# A nanobody against the helix and strand of Entamoeba SRP9

The surface covered by the nanobody consists of a methionine-rich helical face and a neighbouring β-strand whose backbone is available for hydrogen bonding. It belongs to the signal recognition particle 9 kDa protein (SRP9) of Entamoeba. Every structure and every effect on binding described here is predicted by computation rather than measured.

Target sequence, possibly a single domain of the protein: MKVESLAKFREYAEALFRANQNTRYFMKYRDDDLIITLKVTDNVKTYTYDIKDRKEMNAVTELNMKMMSYMSGRTKLE

Starting nanobody: QVQLQESGGGLVQAGGSLRLSCTTSGRTSSIYEMSWFRQAPGEEREFVGAIDARSGRLYYADSVKGRFTISRDNAKNTFYLQMNSLKTEDTAVYYCAAMVFDPSTGYFDPGYWGQGTQVTVSS

Folding the sequences together gives this model.
Amino acid sequence: MKVESLAKFREYAEALFRANQNTRYFMKYRDDDLIITLKVTDNVKTYTYDIKDRKEMNAVTELNMKMMSYMSGRTKLE
Amino acid sequence: QVQLQESGGGLVQAGGSLRLSCTTSGRTSSIYEMSWFRQAPGEEREFVGAIDARSGRLYYADSVKGRFTISRDNAKNTFYLQMNSLKTEDTAVYYCAAMVFDPSTGYFDPGYWGQGTQVTVSS
Repeated sequence: MKVESLAKFREYAEALFRANQNTRYFMKYRDDDLIITLKVTDNVKTYTYDIKDRKEMNAVTELNMKMMSYMSGRTKLE
Repeated sequence: QVQLQESGGGLVQAGGSLRLSCTTSGRTSSIYEMSWFRQAPGEEREFVGAIDARSGRLYYADSVKGRFTISRDNAKNTFYLQMNSLKTEDTAVYYCAAMVFDPSTGYFDPGYWGQGTQVTVSS
């Protein structure tokens, strides 16, 4: 499912990490249209967000740090 | 493939200073982002700070702002965490981590971690 905002993407990603231990997060550069896409999936549900504005990259860096923490298996989700 | 090795941990008194190093090897030009995390026994792994490898922009957790400084020496492939005004609550295993770009797939892989180095701050 393609998500319309970074805030919504983070909300769905955190909920998915809370619900399923198999949840993974990826960031992908799409060379064809020069877009960075964020992706979170548990192999059943998948959410994506295309970065709309380079100004979002600070918030994306903060998101990456949180997602890395979740994937380490050590972050308690609420 | 990228390898990360932390060093510089040890025992230090509260108020003291310590500098951690993370030496990187392999496809180091593919590193997009370098981060420091820490984990105390029985606690969740906590973000400490990061550097965006392309822009050099720095990020810090609120708990360490003004006390910790991240820097990098590209010639030595080394990423540093300078820790000043240390507190007992800074006691943890410190990890460096990387998000690495694979140009053949276009994916950024956040799964690269060092082995960790122990920092113990005594009162």

Residues are numbered sequentially along each chain, without an antibody numbering scheme. At the outset, the nanobody's framework residues F37, F47 and W113 cover M65, M68, S69 and S72 of the target helix, while R57 and Y59 in CDR2 form hydrogen bonds with target N58. CDR3 runs along the strand, where the backbones of its G106 and F108 pair with those of target Y29 and M27, respectively. This nanobody is the first working design, the best so far, from which a variant is made and against which it is judged.

## 1. R54D, R57T and P110L

Together, R54D, R57T and P110L make a poorer predicted binder, and none is kept. In the starting CDR2, R54 has no stable contact and R57 is hydrogen-bonded to target N58, while P110 in CDR3 rests against target M68 and M71. The variant cannot be placed reliably on the target. Threonine may be too short to reach N58, but the effects of the three mutations cannot be separated.

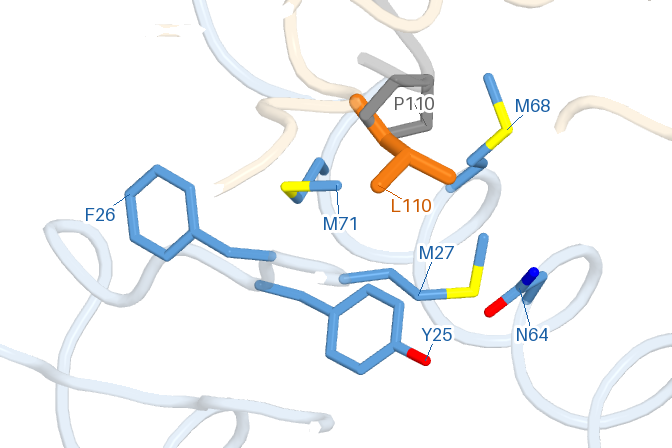
P110L is shown with the old side chain in gray, the new one in orange, and target residues, including M68 and M71, in blue. Dashes in these pictures mark polar contacts in a single prediction; some don't hold up in repeat predictions, and the text doesn't count them.

## 2. P110M

With P110M alone, predicted binding is weaker, so the working design is unchanged. The CDR3 proline lies against target M68 and M71, a nonpolar patch that would seem to suit methionine. No dependable bound arrangement emerges for the variant, however, which leaves the result unexplained.

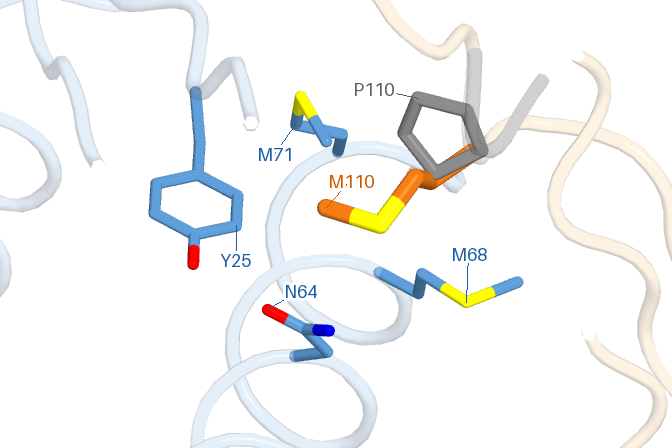
P110M appears beside target Y25, N64, M68 and M71.

## 3. E33L

The CDR1 mutation E33L is predicted to bind better and is carried forward. Glutamate only grazes target T61, N64 and M68, whereas leucine settles against T61. Nanobody Y32 gains hydrogen bonds to target T61 and N64, and F101 in CDR3 meets target Y29. In exchange, nanobody P110 and W113 lose contact with target M68, and framework R45 loses its backbone hydrogen bond to target S69. The likely benefit is that a nonpolar side chain replaces an unpaired charge beside a largely hydrophobic helical face.

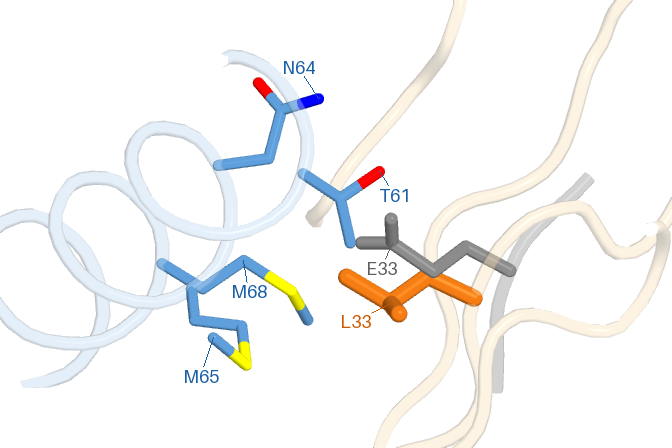
E33L is drawn with target T61, N64, M65 and M68.

## 4. P110M

Made in the design that now carries L33, P110M gives stronger predicted binding and is retained. Here the proline touches only target M71, while methionine reaches Y25, M67, M68 and M71. Its long, flexible side chain appears to fill the nonpolar space between strand and helix. Nanobody M99 also shifts from target M27 to M68, and nanobody A50 loses contact with target M65.

The same mutation was unfavourable in variant 2, and the two backgrounds differ only by E33L. Its value therefore depends on context, perhaps because L33 seats the nanobody in a way that accommodates the methionine.

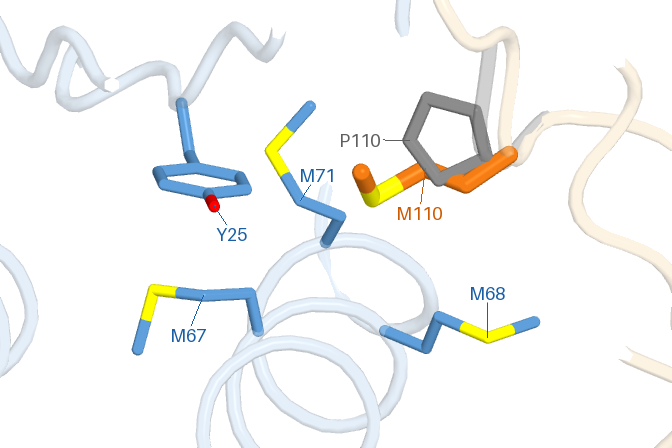
P110M is shown among target Y25, M67, M68 and M71.

## 5. M34L

M34L leaves predicted binding about the same and is not adopted. Neither methionine nor leucine at this CDR1 position makes a lasting contact with the target, consistent with a conservative exchange outside the interface.

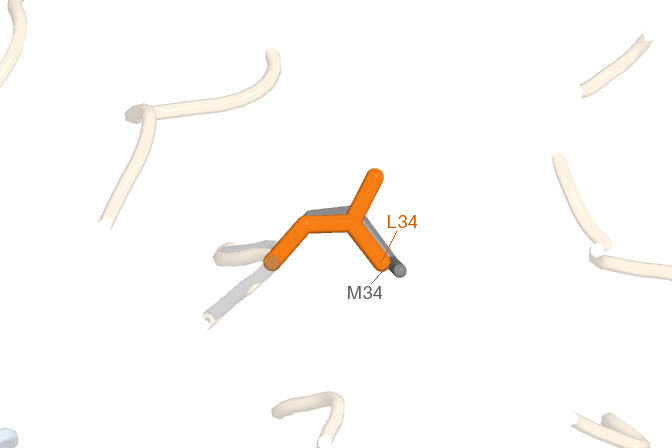
M34L is shown with no target residue near enough to be drawn.

## 6. F108I

The F108I variant is much less likely to bind, by the model, and phenylalanine stays. Both residues at this CDR3 position pair with the backbone of target M27 and lie against that residue, so the contacts do not account for the loss. A flat ring may fit the strand's surface better than a β-branched side chain.

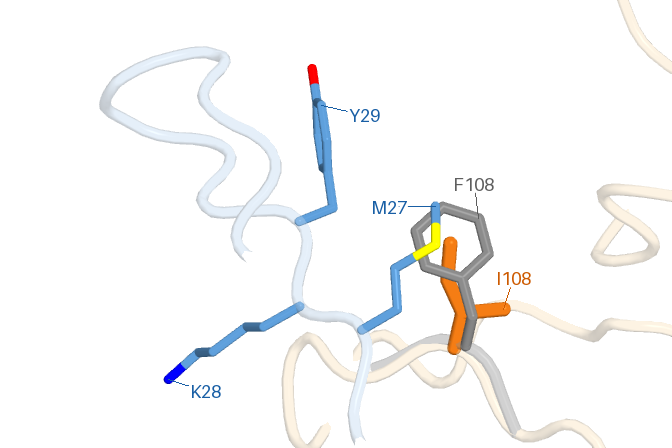
F108I appears alongside target M27, K28 and Y29.

## 7. Y32S, A50Y and M110V

Combining Y32S, A50Y and M110V makes predicted binding far weaker, and all three are discarded. In the working design, Y32 in CDR1 forms a hydrogen bond with target T61, A50 in CDR2 just brushes target M65, and M110 in CDR3 spans target Y25, M67, M68 and M71. The variant has no reliable placement. Shortening two contacting side chains could leave gaps, and tyrosine could crowd the helix, but no one mutation can be blamed.

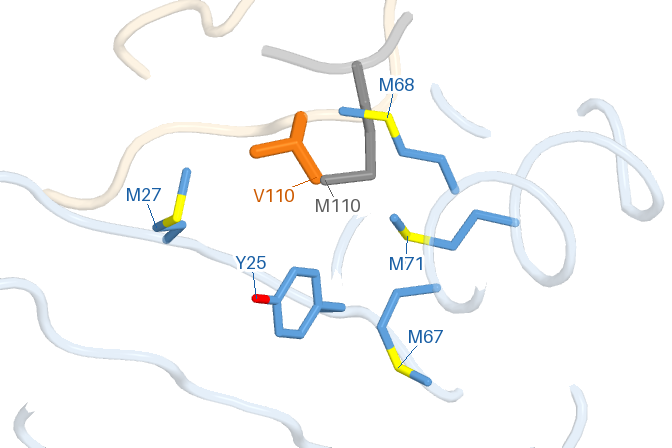
M110V is drawn with target Y25, M27, M67, M68 and M71.

## 8. M99S

M99S produces a much poorer predicted binder and is rejected. The CDR3 methionine lies against target N64 and M68, whereas serine scarcely reaches M68. Nanobody M110 picks up a contact with N64, evidently without compensating. A small polar residue probably leaves this part of the helix poorly covered.

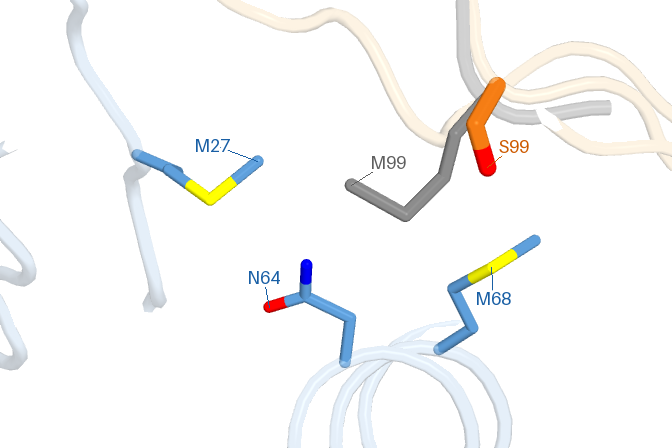
M99S is shown near target M27, N64 and M68.

## 9. Y59F

The Y59F variant is predicted to bind about as well as the working design, which keeps its tyrosine. This CDR2 residue touches target T61, E62 and M65, and phenylalanine retains only the contact with T61. The hydroxyl group and the additional contacts seem to contribute little.

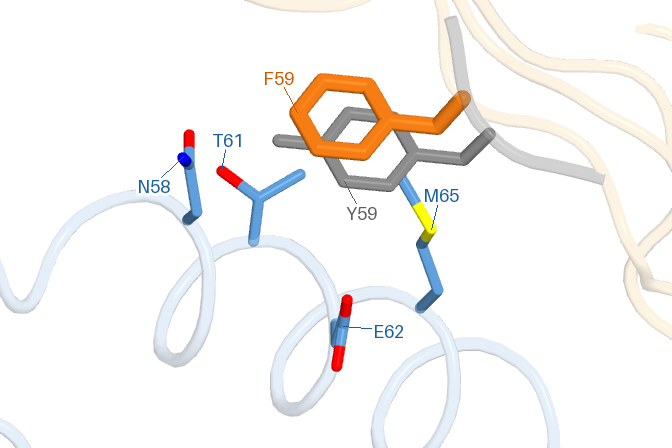
Y59F appears with target N58, T61, E62 and M65.

## 10. Y59N

Predicted binding is essentially unchanged by Y59N, and tyrosine again remains. Of the tyrosine's contacts, asparagine keeps only that with target M65. Meanwhile, nanobody A50 regains M65, and nanobody M99 moves from target M68 to M27. Since both a nonpolar ring and a small amide are tolerated, position 59 appears to place few demands on its side chain.

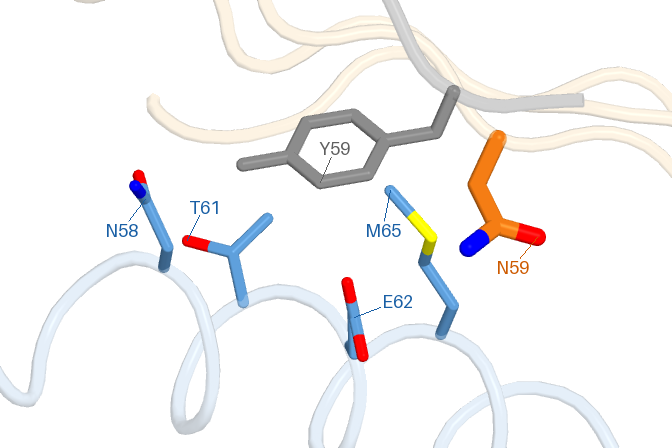
Y59N is drawn beside target N58, T61, E62 and M65.

## 11. M34L, D52L and S55D

The variant bearing M34L, D52L and S55D is more likely to bind, by the model, and becomes the working design. Positions 34 in CDR1 and 55 in CDR2 have no persistent target contact before or after, and position 52 in CDR2 only skims target T61 with either side chain. Elsewhere, nanobody L33 loses contact with target T61, as does nanobody Y59 with target M65.

These contacts do not explain the gain. M34L was neutral alone, which hints at a role for the CDR2 mutations, perhaps through the removal of a charge near the helix, but neither is tested separately.

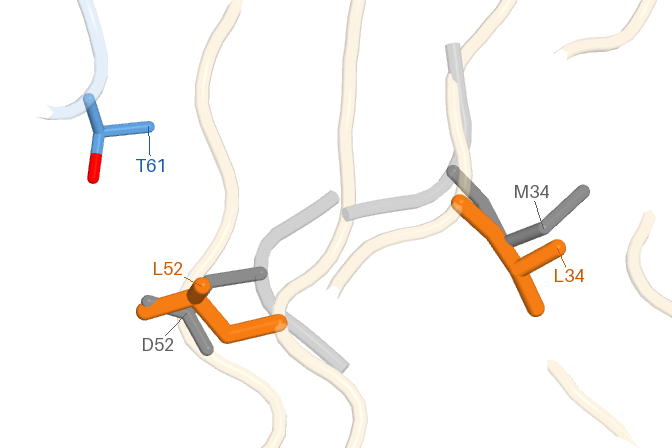
D52L and M34L are shown with target T61.

## 12. G106M

G106M makes no appreciable difference to predicted binding and is not carried forward. The backbone hydrogen bond between this CDR3 position and target Y29 persists, and methionine adds packing against the same residue. The position seems to act mainly through its backbone, so the extra contact brings no evident benefit.

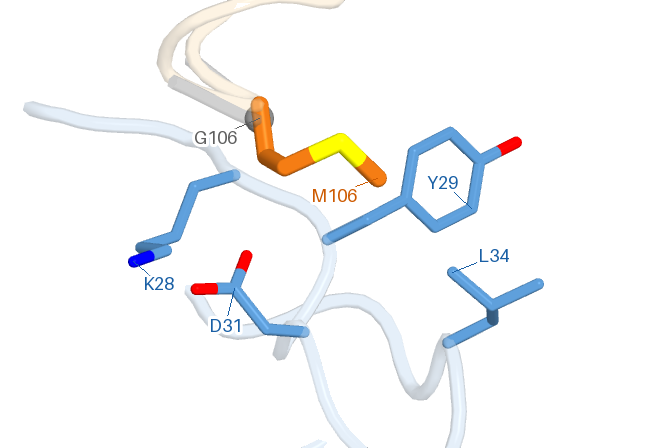
G106M appears with target K28, Y29, D31 and L34.

## 13. F108Y

With F108Y the nanobody is predicted to bind worse, so phenylalanine is kept. Tyrosine preserves the backbone hydrogen bond and packing with target M27 but loses contact with target K28. On the helix, nanobody Y59 replaces L33 in contacting target M65. The added hydroxyl may be awkward to accommodate here, although the penalty is smaller than for isoleucine, which suggests that the ring itself is useful.

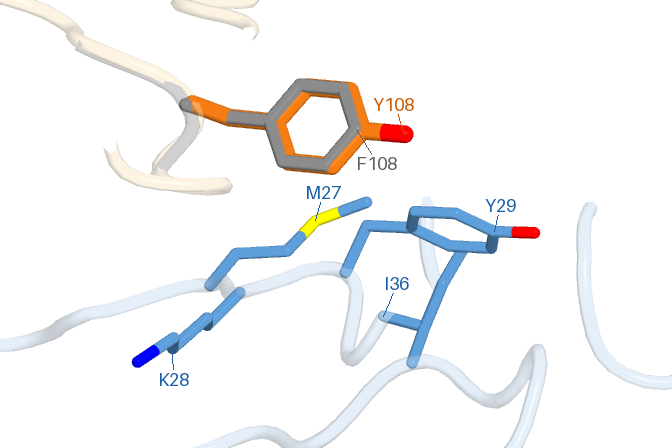
F108Y is shown beside target M27, K28, Y29 and I36.

## 14. L33E

The reversion L33E makes predicted binding much weaker and is dropped. In the working design, the CDR1 leucine rests on target M65, while glutamate makes only glancing contact with T61, M65 and M68. Nanobody Y32, M99 and M110 also lose their respective contacts with target M27, M68 and M71. In agreement with variant 3, a charge here seems to disturb packing well beyond its own position.

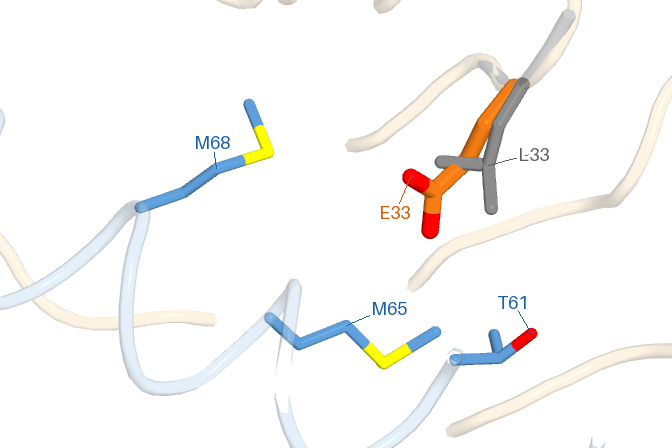
L33E is drawn with target T61, M65 and M68.

## 15. L33G

L33G yields a far poorer predicted binder, and leucine stays. Glycine removes the side chain that meets target M65, and the variant cannot be positioned with confidence. Absence of charge is thus apparently insufficient at position 33. Leucine's nonpolar bulk probably matters too, although glycine may also loosen CDR1.

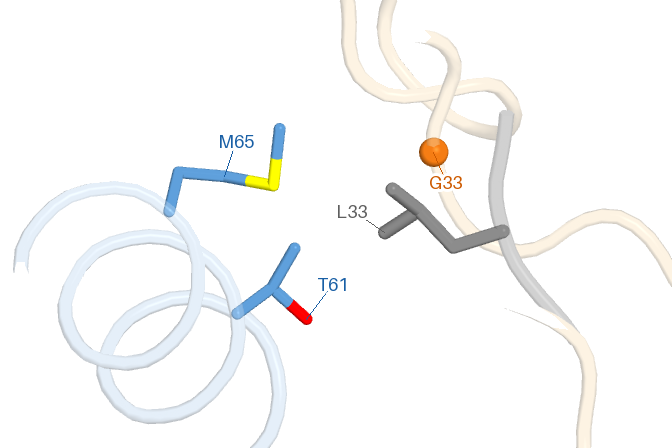
L33G appears next to target T61 and M65.

## 16. F101V

The F101V variant is predicted to bind far worse and is not retained. The CDR3 phenylalanine lies against target Y29, whereas valine holds no stable contact with the target. Nanobody L33 and M99 also lose their respective contacts with target M65 and M68, although nanobody Y59 gains one with M65. The aromatic pairing at the strand may therefore help to hold the nanobody against the helix as well.

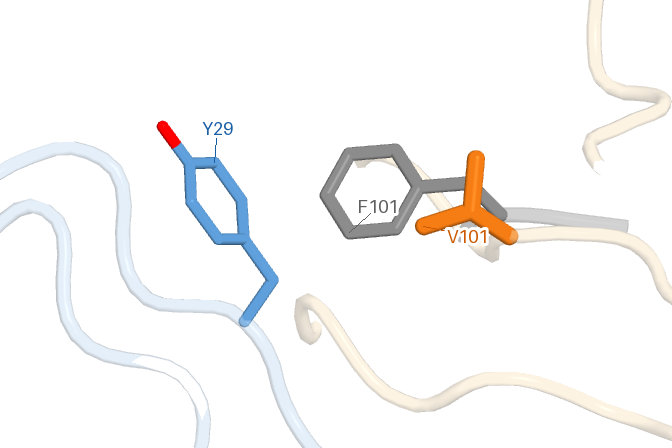
F101V is shown with target Y29.

## The resulting design

The best design overall is variant 11, which carries E33L, M34L, D52L, S55D and P110M. Its predicted binding is far stronger than that of the starting nanobody, and its interface is modelled with moderate confidence.

Final nanobody: QVQLQESGGGLVQAGGSLRLSCTTSGRTSSIYLLSWFRQAPGEEREFVGAILARDGRLYYADSVKGRFTISRDNAKNTFYLQMNSLKTEDTAVYYCAAMVFDPSTGYFDMGYWGQGTQVTVSS

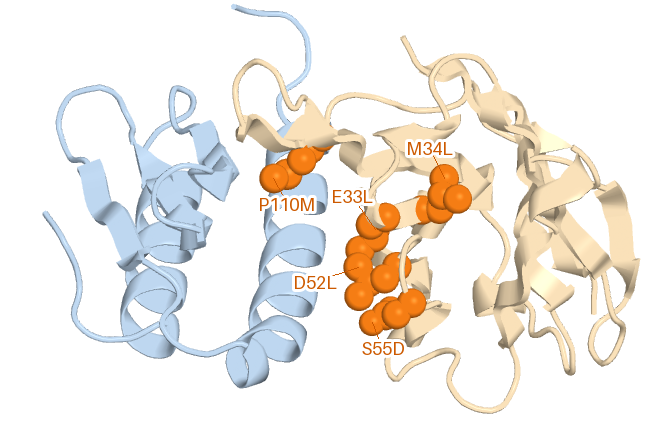
The whole final complex is shown with the target in pale blue, the nanobody in pale orange, and the side chains that differ from the start as orange spheres.

## What the predictions favour on this surface

Against the target helix, the predictions favour sizeable nonpolar side chains on the nanobody: leucine at 33 near target T61 and M65, methionine at 99 against N64 and M68, and methionine at 110 against Y25, M68 and M71. The last of these helps only once L33 is present. Framework F37, R45, F47 and W113 and CDR2 residue R57 also contact the helix, though none is tested individually.

Along the target strand, the preferred CDR3 pairs its backbone with Y29 and M27 through positions 106 and 108, and presents phenylalanines at 101 and 108. Nanobody positions 34, 59 and 106 tolerate the substitutions tried, while L52 and D55 are supported only as a group with L34.

The changes to avoid in the nanobody, according to these predictions, are glutamate or glycine at 33, a small polar residue at 99, a branched aliphatic side chain in place of either phenylalanine, and an added hydroxyl on the ring at 108.